The target is a bacterial carboxymuconolactone decarboxylase-like domain-containing protein.

Target sequence: MTQDARPSGASIRQRVFGEANVQRKAPGDPFLAPFFETAIEHVWGGVWNRPGLELKYRSLVVVSVLAAIGQNEELKTHLRGALNLGWTADELREALLQISGYAGFPAAHEALRVLSEIVTQR

Starting nanobody, numbered sequentially along the chain: EVQLVESGGGLVQPGGSLTLSCAASGFILKYFAMAWYRQAPGKKRELVAAISNQGSTKYMDSVKGRFTISRDNAKNSVYLQMNSLRAEDTAVYYCARKLGFGKPAESWGQGTLVTVSS

Structure prediction before any mutation:
Amino acid sequence: MTQDARPSGASIRQRVFGEANVQRKAPGDPFLAPFFETAIEHVWGGVWNRPGLELKYRSLVVVSVLAAIGQNEELKTHLRGALNLGWTADELREALLQISGYAGFPAAHEALRVLSEIVTQR
Amino acid sequence: EVQLVESGGGLVQPGGSLTLSCAASGFILKYFAMAWYRQAPGKKRELVAAISNQGSTKYMDSVKGRFTISRDNAKNSVYLQMNSLRAEDTAVYYCARKLGFGKPAESWGQGTLVTVSS
Repeated sequence: MTQDARPSGASIRQRVFGEANVQRKAPGDPFLAPFFETAIEHVWGGVWNRPGLELKYRSLVVVSVLAAIGQNEELKTHLRGALNLGWTADELREALLQISGYAGFPAAHEALRVLSEIVTQR
Repeated sequence: EVQLVESGGGLVQPGGSLTLSCAASGFILKYFAMAWYRQAPGKKRELVAAISNQGSTKYMDSVKGRFTISRDNAKNSVYLQMNSLRAEDTAVYYCARKLGFGKPAESWGQGTLVTVSS
């Protein structure tokens, strides 16, 4: 018999971000609870949970989209997730450089600054 | 600026052991793949061992079972434990930050000399 594990959206989210990144998150706004509950169920439990693409590569798609549309707060969260999933900082730098030809240099520049803030020492 | 400073080289007898250290600055080590390379006189620089940001390792065949690469992310340092040293291990050893685990080196240290003298 095949053992078919369907992890919850919450458990997938924790795998993507790792324990430390989840614990670093500030307490949520109760007004936004229905939004986050919906995201846990549908995005994490409905798309991220799908077996056809590994979490690591799903994270690369997500950071690329967030960089392209300039959502830098969410980008920072997902860059931390991508690092947790095994991407190196240099690999992510290359991915963000790649978007410059398709989303423009200003978007790529801002995304690279976000990555730099995460991975360099002051 | 990115800096990699090797230490721990020296003269050792065959069969002996030596631990090389690499202190990194200018970047947060845990986000990068790292490696040790070596270059003997008149020879091409060659990869000795690599370690991914997740801790996976790869070794050249001639050092498997004898050398261990490790990282201490809290100290921003990489190490190479070298056991059962042989004369052919004599070389300058370089710490390197790689573009990725299976990718070329991007940054290098100045090197530390290991001499195995019988």

All structures and binding effects described here are computed estimates that only experiments could confirm.

In the Y31A variant, the binder's hold on the target is predicted to be far weaker than the starting design's. In CDR1, Y31 rests against the target's helical residues L83, I118 and V119, while its backbone hydrogen-bonds to that of target A89. With alanine, no reliable binding pose emerges. The likely reason is that a methyl group cannot cover this hydrophobic patch as an aromatic ring does.

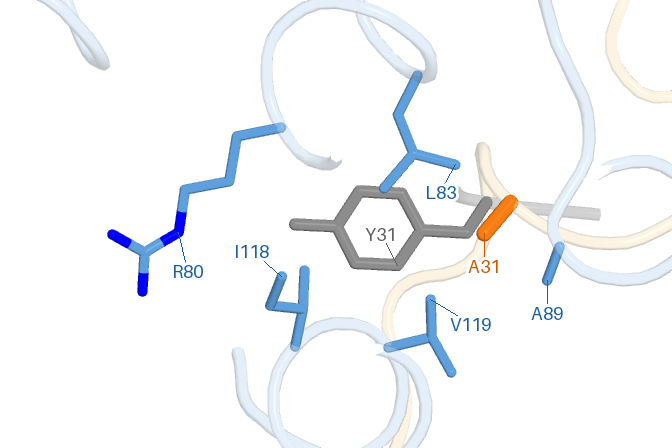
Y31A near target L83, A89, I118 and V119, with the old side chain in gray, the new one in orange and target residues in blue. Here and below, any dashes link polar atoms that lie close in one sampled model; the text follows the consensus of the predictions, so the two can differ.

Taken alone, the F27S variant is expected to bind about as tightly as the working design, which is still the starting sequence. This CDR1 phenylalanine hydrogen-bonds to target Q121 through its backbone, whereas serine only brushes target V119, T120 and Q121. Neither the ring nor that bond appears essential, but the replacement brings no gain and F27 stays.

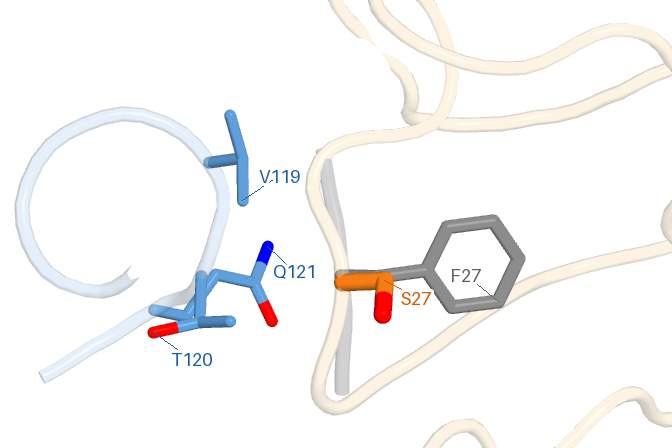
F27S beside target V119, T120 and Q121.

With Q54Y installed, the nanobody is predicted to be a far inferior binder. Q54, in CDR2, hydrogen-bonds to the backbone of target N84 and lies against target G86, where a helix gives way to a loop. The variant cannot be placed on the target with confidence. A rigid, bulky ring may fit poorly so close to the target's main chain.

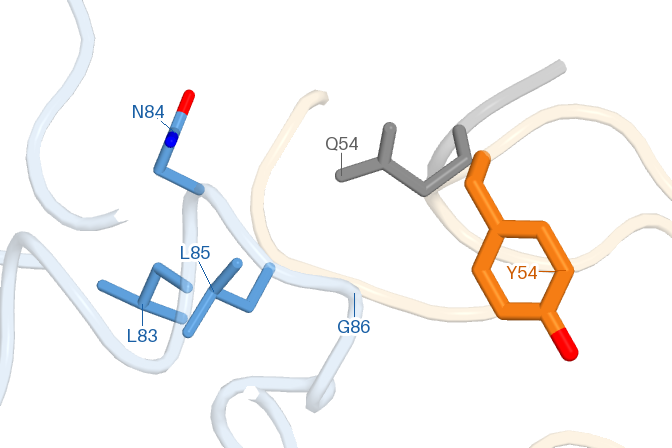
Q54Y with target L83, N84, L85 and G86.

Under N53Y, the modelled interface becomes much weaker. The CDR2 asparagine hydrogen-bonds to the backbone of target W87 and sits against target T88. Tyrosine yields no dependable pose, so its contacts are unknown, but it is plausibly too large for a site where a short amide reaches the loop backbone.

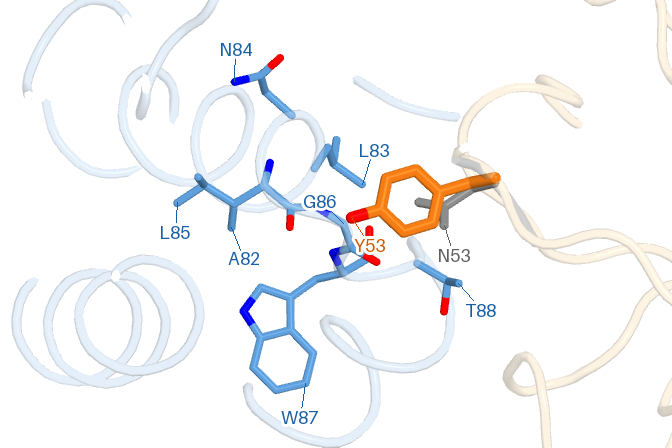
N53Y, with the variant laid onto the earlier design's pose, alongside target A82 through T88.

In the Q54S variant, the computed hold on the target is weaker. Serine is polar, but probably too short to reproduce glutamine's contacts with target N84 and G86, and the bound arrangement is again uncertain. The penalty is smaller than with tyrosine, yet both replacements suggest that glutamine's combination of reach and flexibility suits this position.

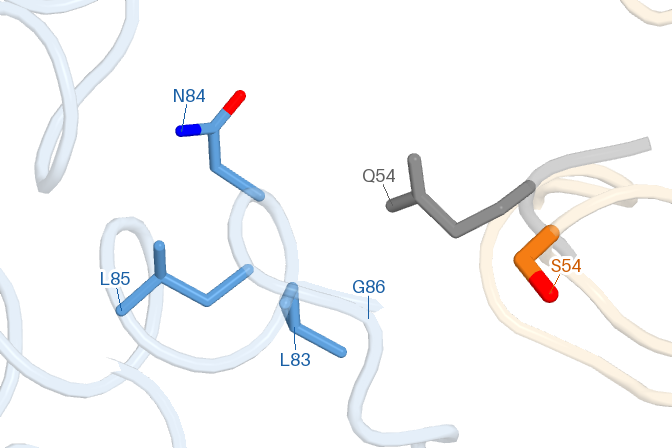
Q54S next to target L83, N84, L85 and G86.

The I28V variant is predicted to bind far less tightly than the working design. I28, in CDR1, nestles against V119, T120 and Q121 at the target's C-terminal end and forms a main-chain hydrogen bond with V119. Valine is only one carbon smaller, yet gives no trustworthy pose. That carbon may complete the packing that holds the two backbones together, so even a conservative replacement can be costly.

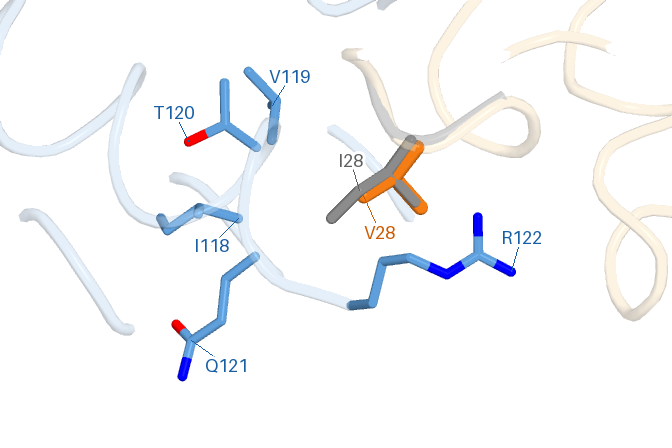
I28V against the target stretch from I118 to R122.

With G26A installed, the nanobody is predicted to be a far superior binder. Glycine and alanine at this CDR1 position both merely graze target T120 and Q121, and the backbone bond from binder F27 to target Q121 disappears, so the contacts do not explain the gain. One possibility is that replacing a flexible glycine steadies CDR1 in a shape suited to binding. G26A joins the working design.

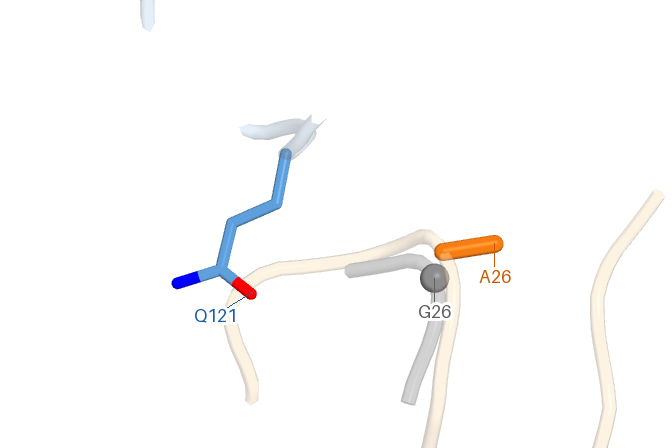
G26A near target Q121.

Under N53L, the interface is computed to become much weaker than that of the new working design. There, binder N53 hydrogen-bonds to the backbone of target G86 and W87 and leans on T88. Leucine keeps the T88 contact but loses the hydrogen bonds, and binder Q54 no longer rests on target G86. Since leucine is close to asparagine in size, the missing polar group is the likely cause.

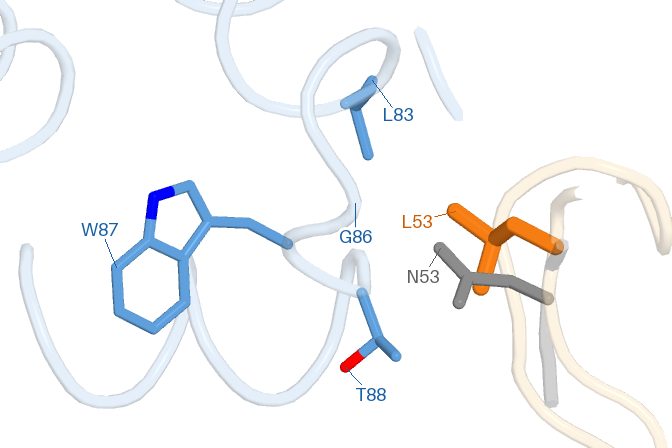
N53L with target L83, G86, W87 and T88.

In the R97K variant, the binder's predicted hold is far weaker. R97, in CDR3, forms a salt bridge with target D90 while lying near the like charge of target R93. Lysine keeps the bridge and avoids that close approach, so the contacts alone do not account for the loss. Arginine's broad, flat guanidinium may engage the carboxylate or support the binder's loop in a way lysine's amine cannot.

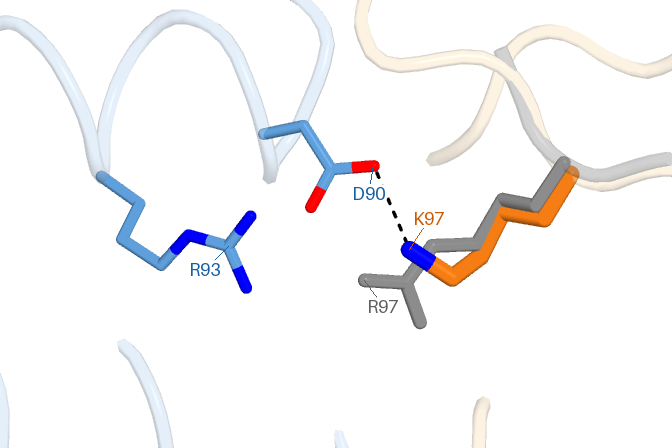
R97K beside target D90 and R93.

On its own, N53Q is expected to make the working design bind less tightly. Glutamine retains the hydrogen bond to the target's G86 backbone and the packing against T88, but the bond to W87 goes, as does binder Q54's contact with target G86. Keeping an amide may be why it costs less than leucine, while the extra methylene probably spoils the fit to the loop.

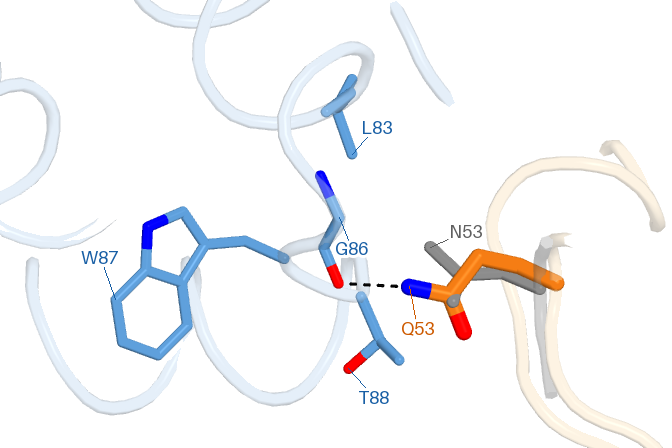
N53Q near target L83, G86, W87 and T88.

With K98R installed, the nanobody is modelled as a roughly equivalent binder. Lysine and arginine at this CDR3 position each make only glancing contact with target D90. Exchanging one long, positive side chain for another creates no new interaction with the target, and the replacement is not kept.

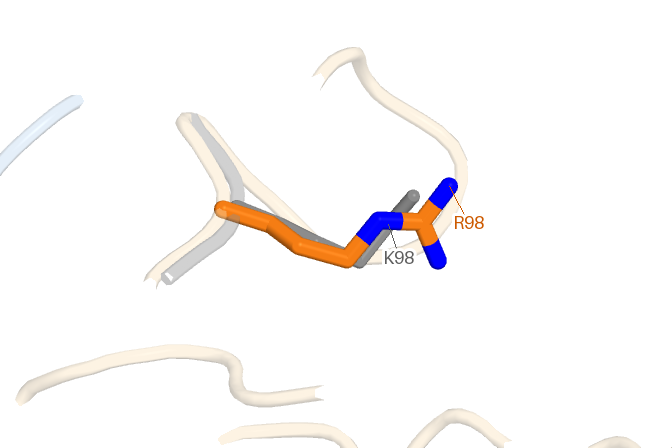
K98R, with no target residue close enough to be drawn.

Under A26S, the predicted interface becomes neither clearly stronger nor weaker. Where alanine only skims target T120 and Q121, serine makes a backbone-to-backbone hydrogen bond with Q121, without evident benefit. This fits the idea that what matters here is having a small side chain in place of glycine. The working design retains A26.

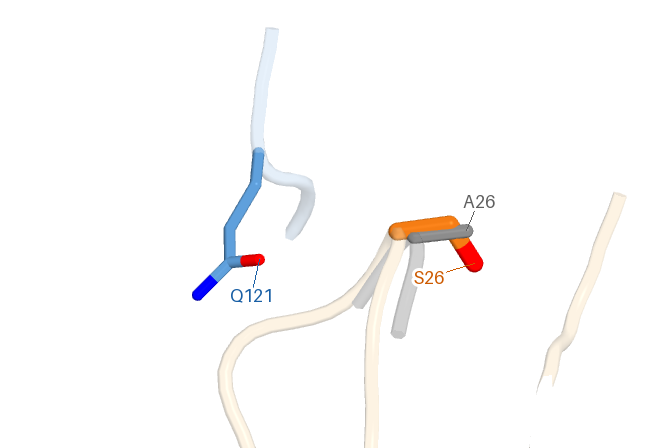
A26S next to target Q121.

In the G102Y variant, the hold on the target is predicted to be weaker. Neither residue at this CDR3 position touches the target consistently, so direct contacts offer no explanation. Glycine may permit a turn in the loop that tyrosine strains, in which case the lesson of position 26 does not extend to every glycine.

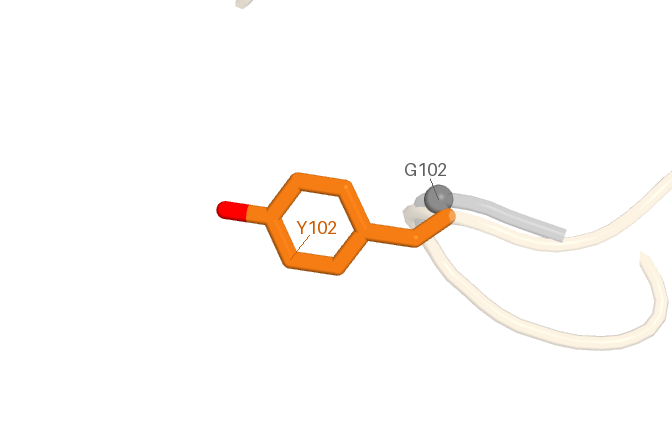
G102Y, with no target residue near enough to show.

Taken alone, the L99P variant is expected to bind less tightly than the working design. The backbone of L99, in CDR3, hydrogen-bonds to target T88, whereas proline has no lasting contact with the target. Proline lacks a backbone NH and restricts the main chain, and either property could disturb how this loop meets the target.

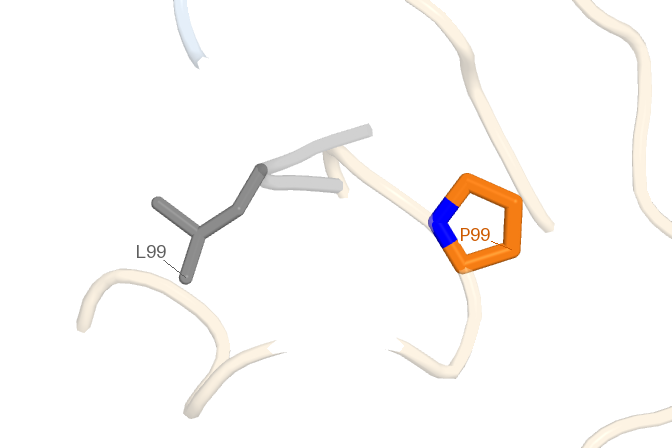
L99P, with the old binder laid onto the new pose and no target residue within drawing range.

With K98Y installed, the nanobody is predicted to be a superior binder. Lysine's faint contact with target D90 goes, tyrosine makes no persistent contact of its own, and binder L99 loses its backbone bond to target T88. These changes do not explain the improvement. The ring may help organize CDR3 in a way that neither lysine nor arginine does. K98Y is carried forward alongside G26A.

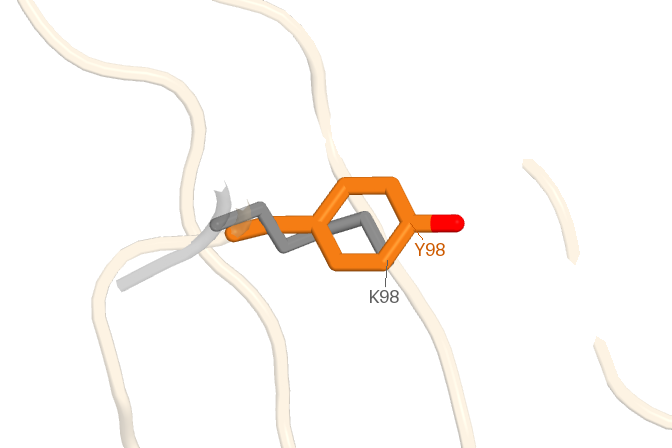
K98Y, with no target residue close enough to appear.

Under N53Y, now added to G26A+K98Y, the computed interface becomes much weaker. Tyrosine presses against target G86 and hydrogen-bonds to its backbone, but gives up asparagine's bond to target W87 and its packing on T88. As in the starting design, the ring seems unable to match the short amide's fit along this loop, and N53 stays.

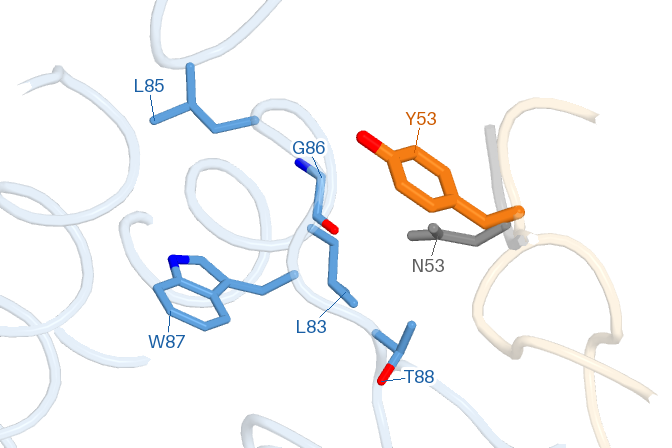
N53Y with target L83, L85, G86, W87 and T88.

The best design overall is G26A+K98Y, which has a confidently modelled interface and is predicted to bind far better than the starting nanobody.

Final sequence: EVQLVESGGGLVQPGGSLTLSCAASAFILKYFAMAWYRQAPGKKRELVAAISNQGSTKYMDSVKGRFTISRDNAKNSVYLQMNSLRAEDTAVYYCARYLGFGKPAESWGQGTLVTVSS

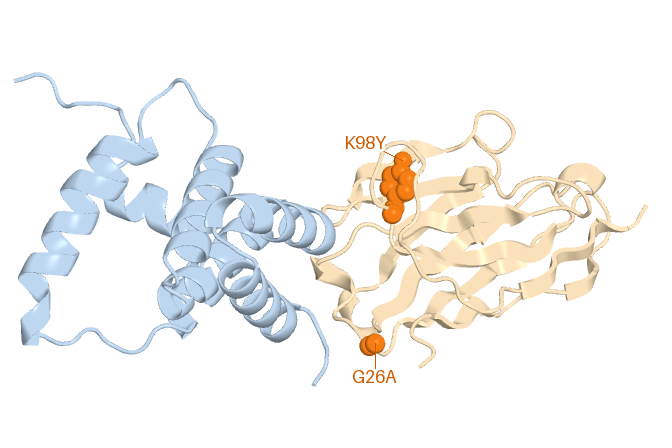
The whole final complex, with the target in pale blue, the binder in pale orange and the side chains introduced by G26A+K98Y as orange spheres.

The predictions favor a binder that meets each part of this site with matching chemistry. The hydrophobic patch and C-terminal end of the target call for substantial nonpolar surfaces: binder Y31 over target L83, I118 and V119, and binder I28 against target V119 and T120. Binder F32 also lies against target A89, D90 and V119, though no variant tests it. Main-chain hydrogen bonds tie binder A26, I28 and Y31 to target Q121, V119 and A89, respectively.

At the target's G86 to T88 loop, the predictions favor amides of particular lengths. Asparagine at binder position 53 bonds to the loop backbone and fares better than leucine, glutamine or tyrosine. Glutamine is preferred at 54, although in the final model it only rests on target G86. The target's charged pair, D90 and R93, is met by binder R97 and the untested E106, with binder L99 also packing against D90.

At the edge of the interface, alanine or serine is favored at binder position 26 and tyrosine at 98, probably through effects on loop shape, while position 27 tolerates serine in the starting design. The changes to avoid are trimming I28 or Y31, replacing either amide at 53 and 54, treating lysine as a stand-in for R97, and putting proline at 99 or tyrosine at 102.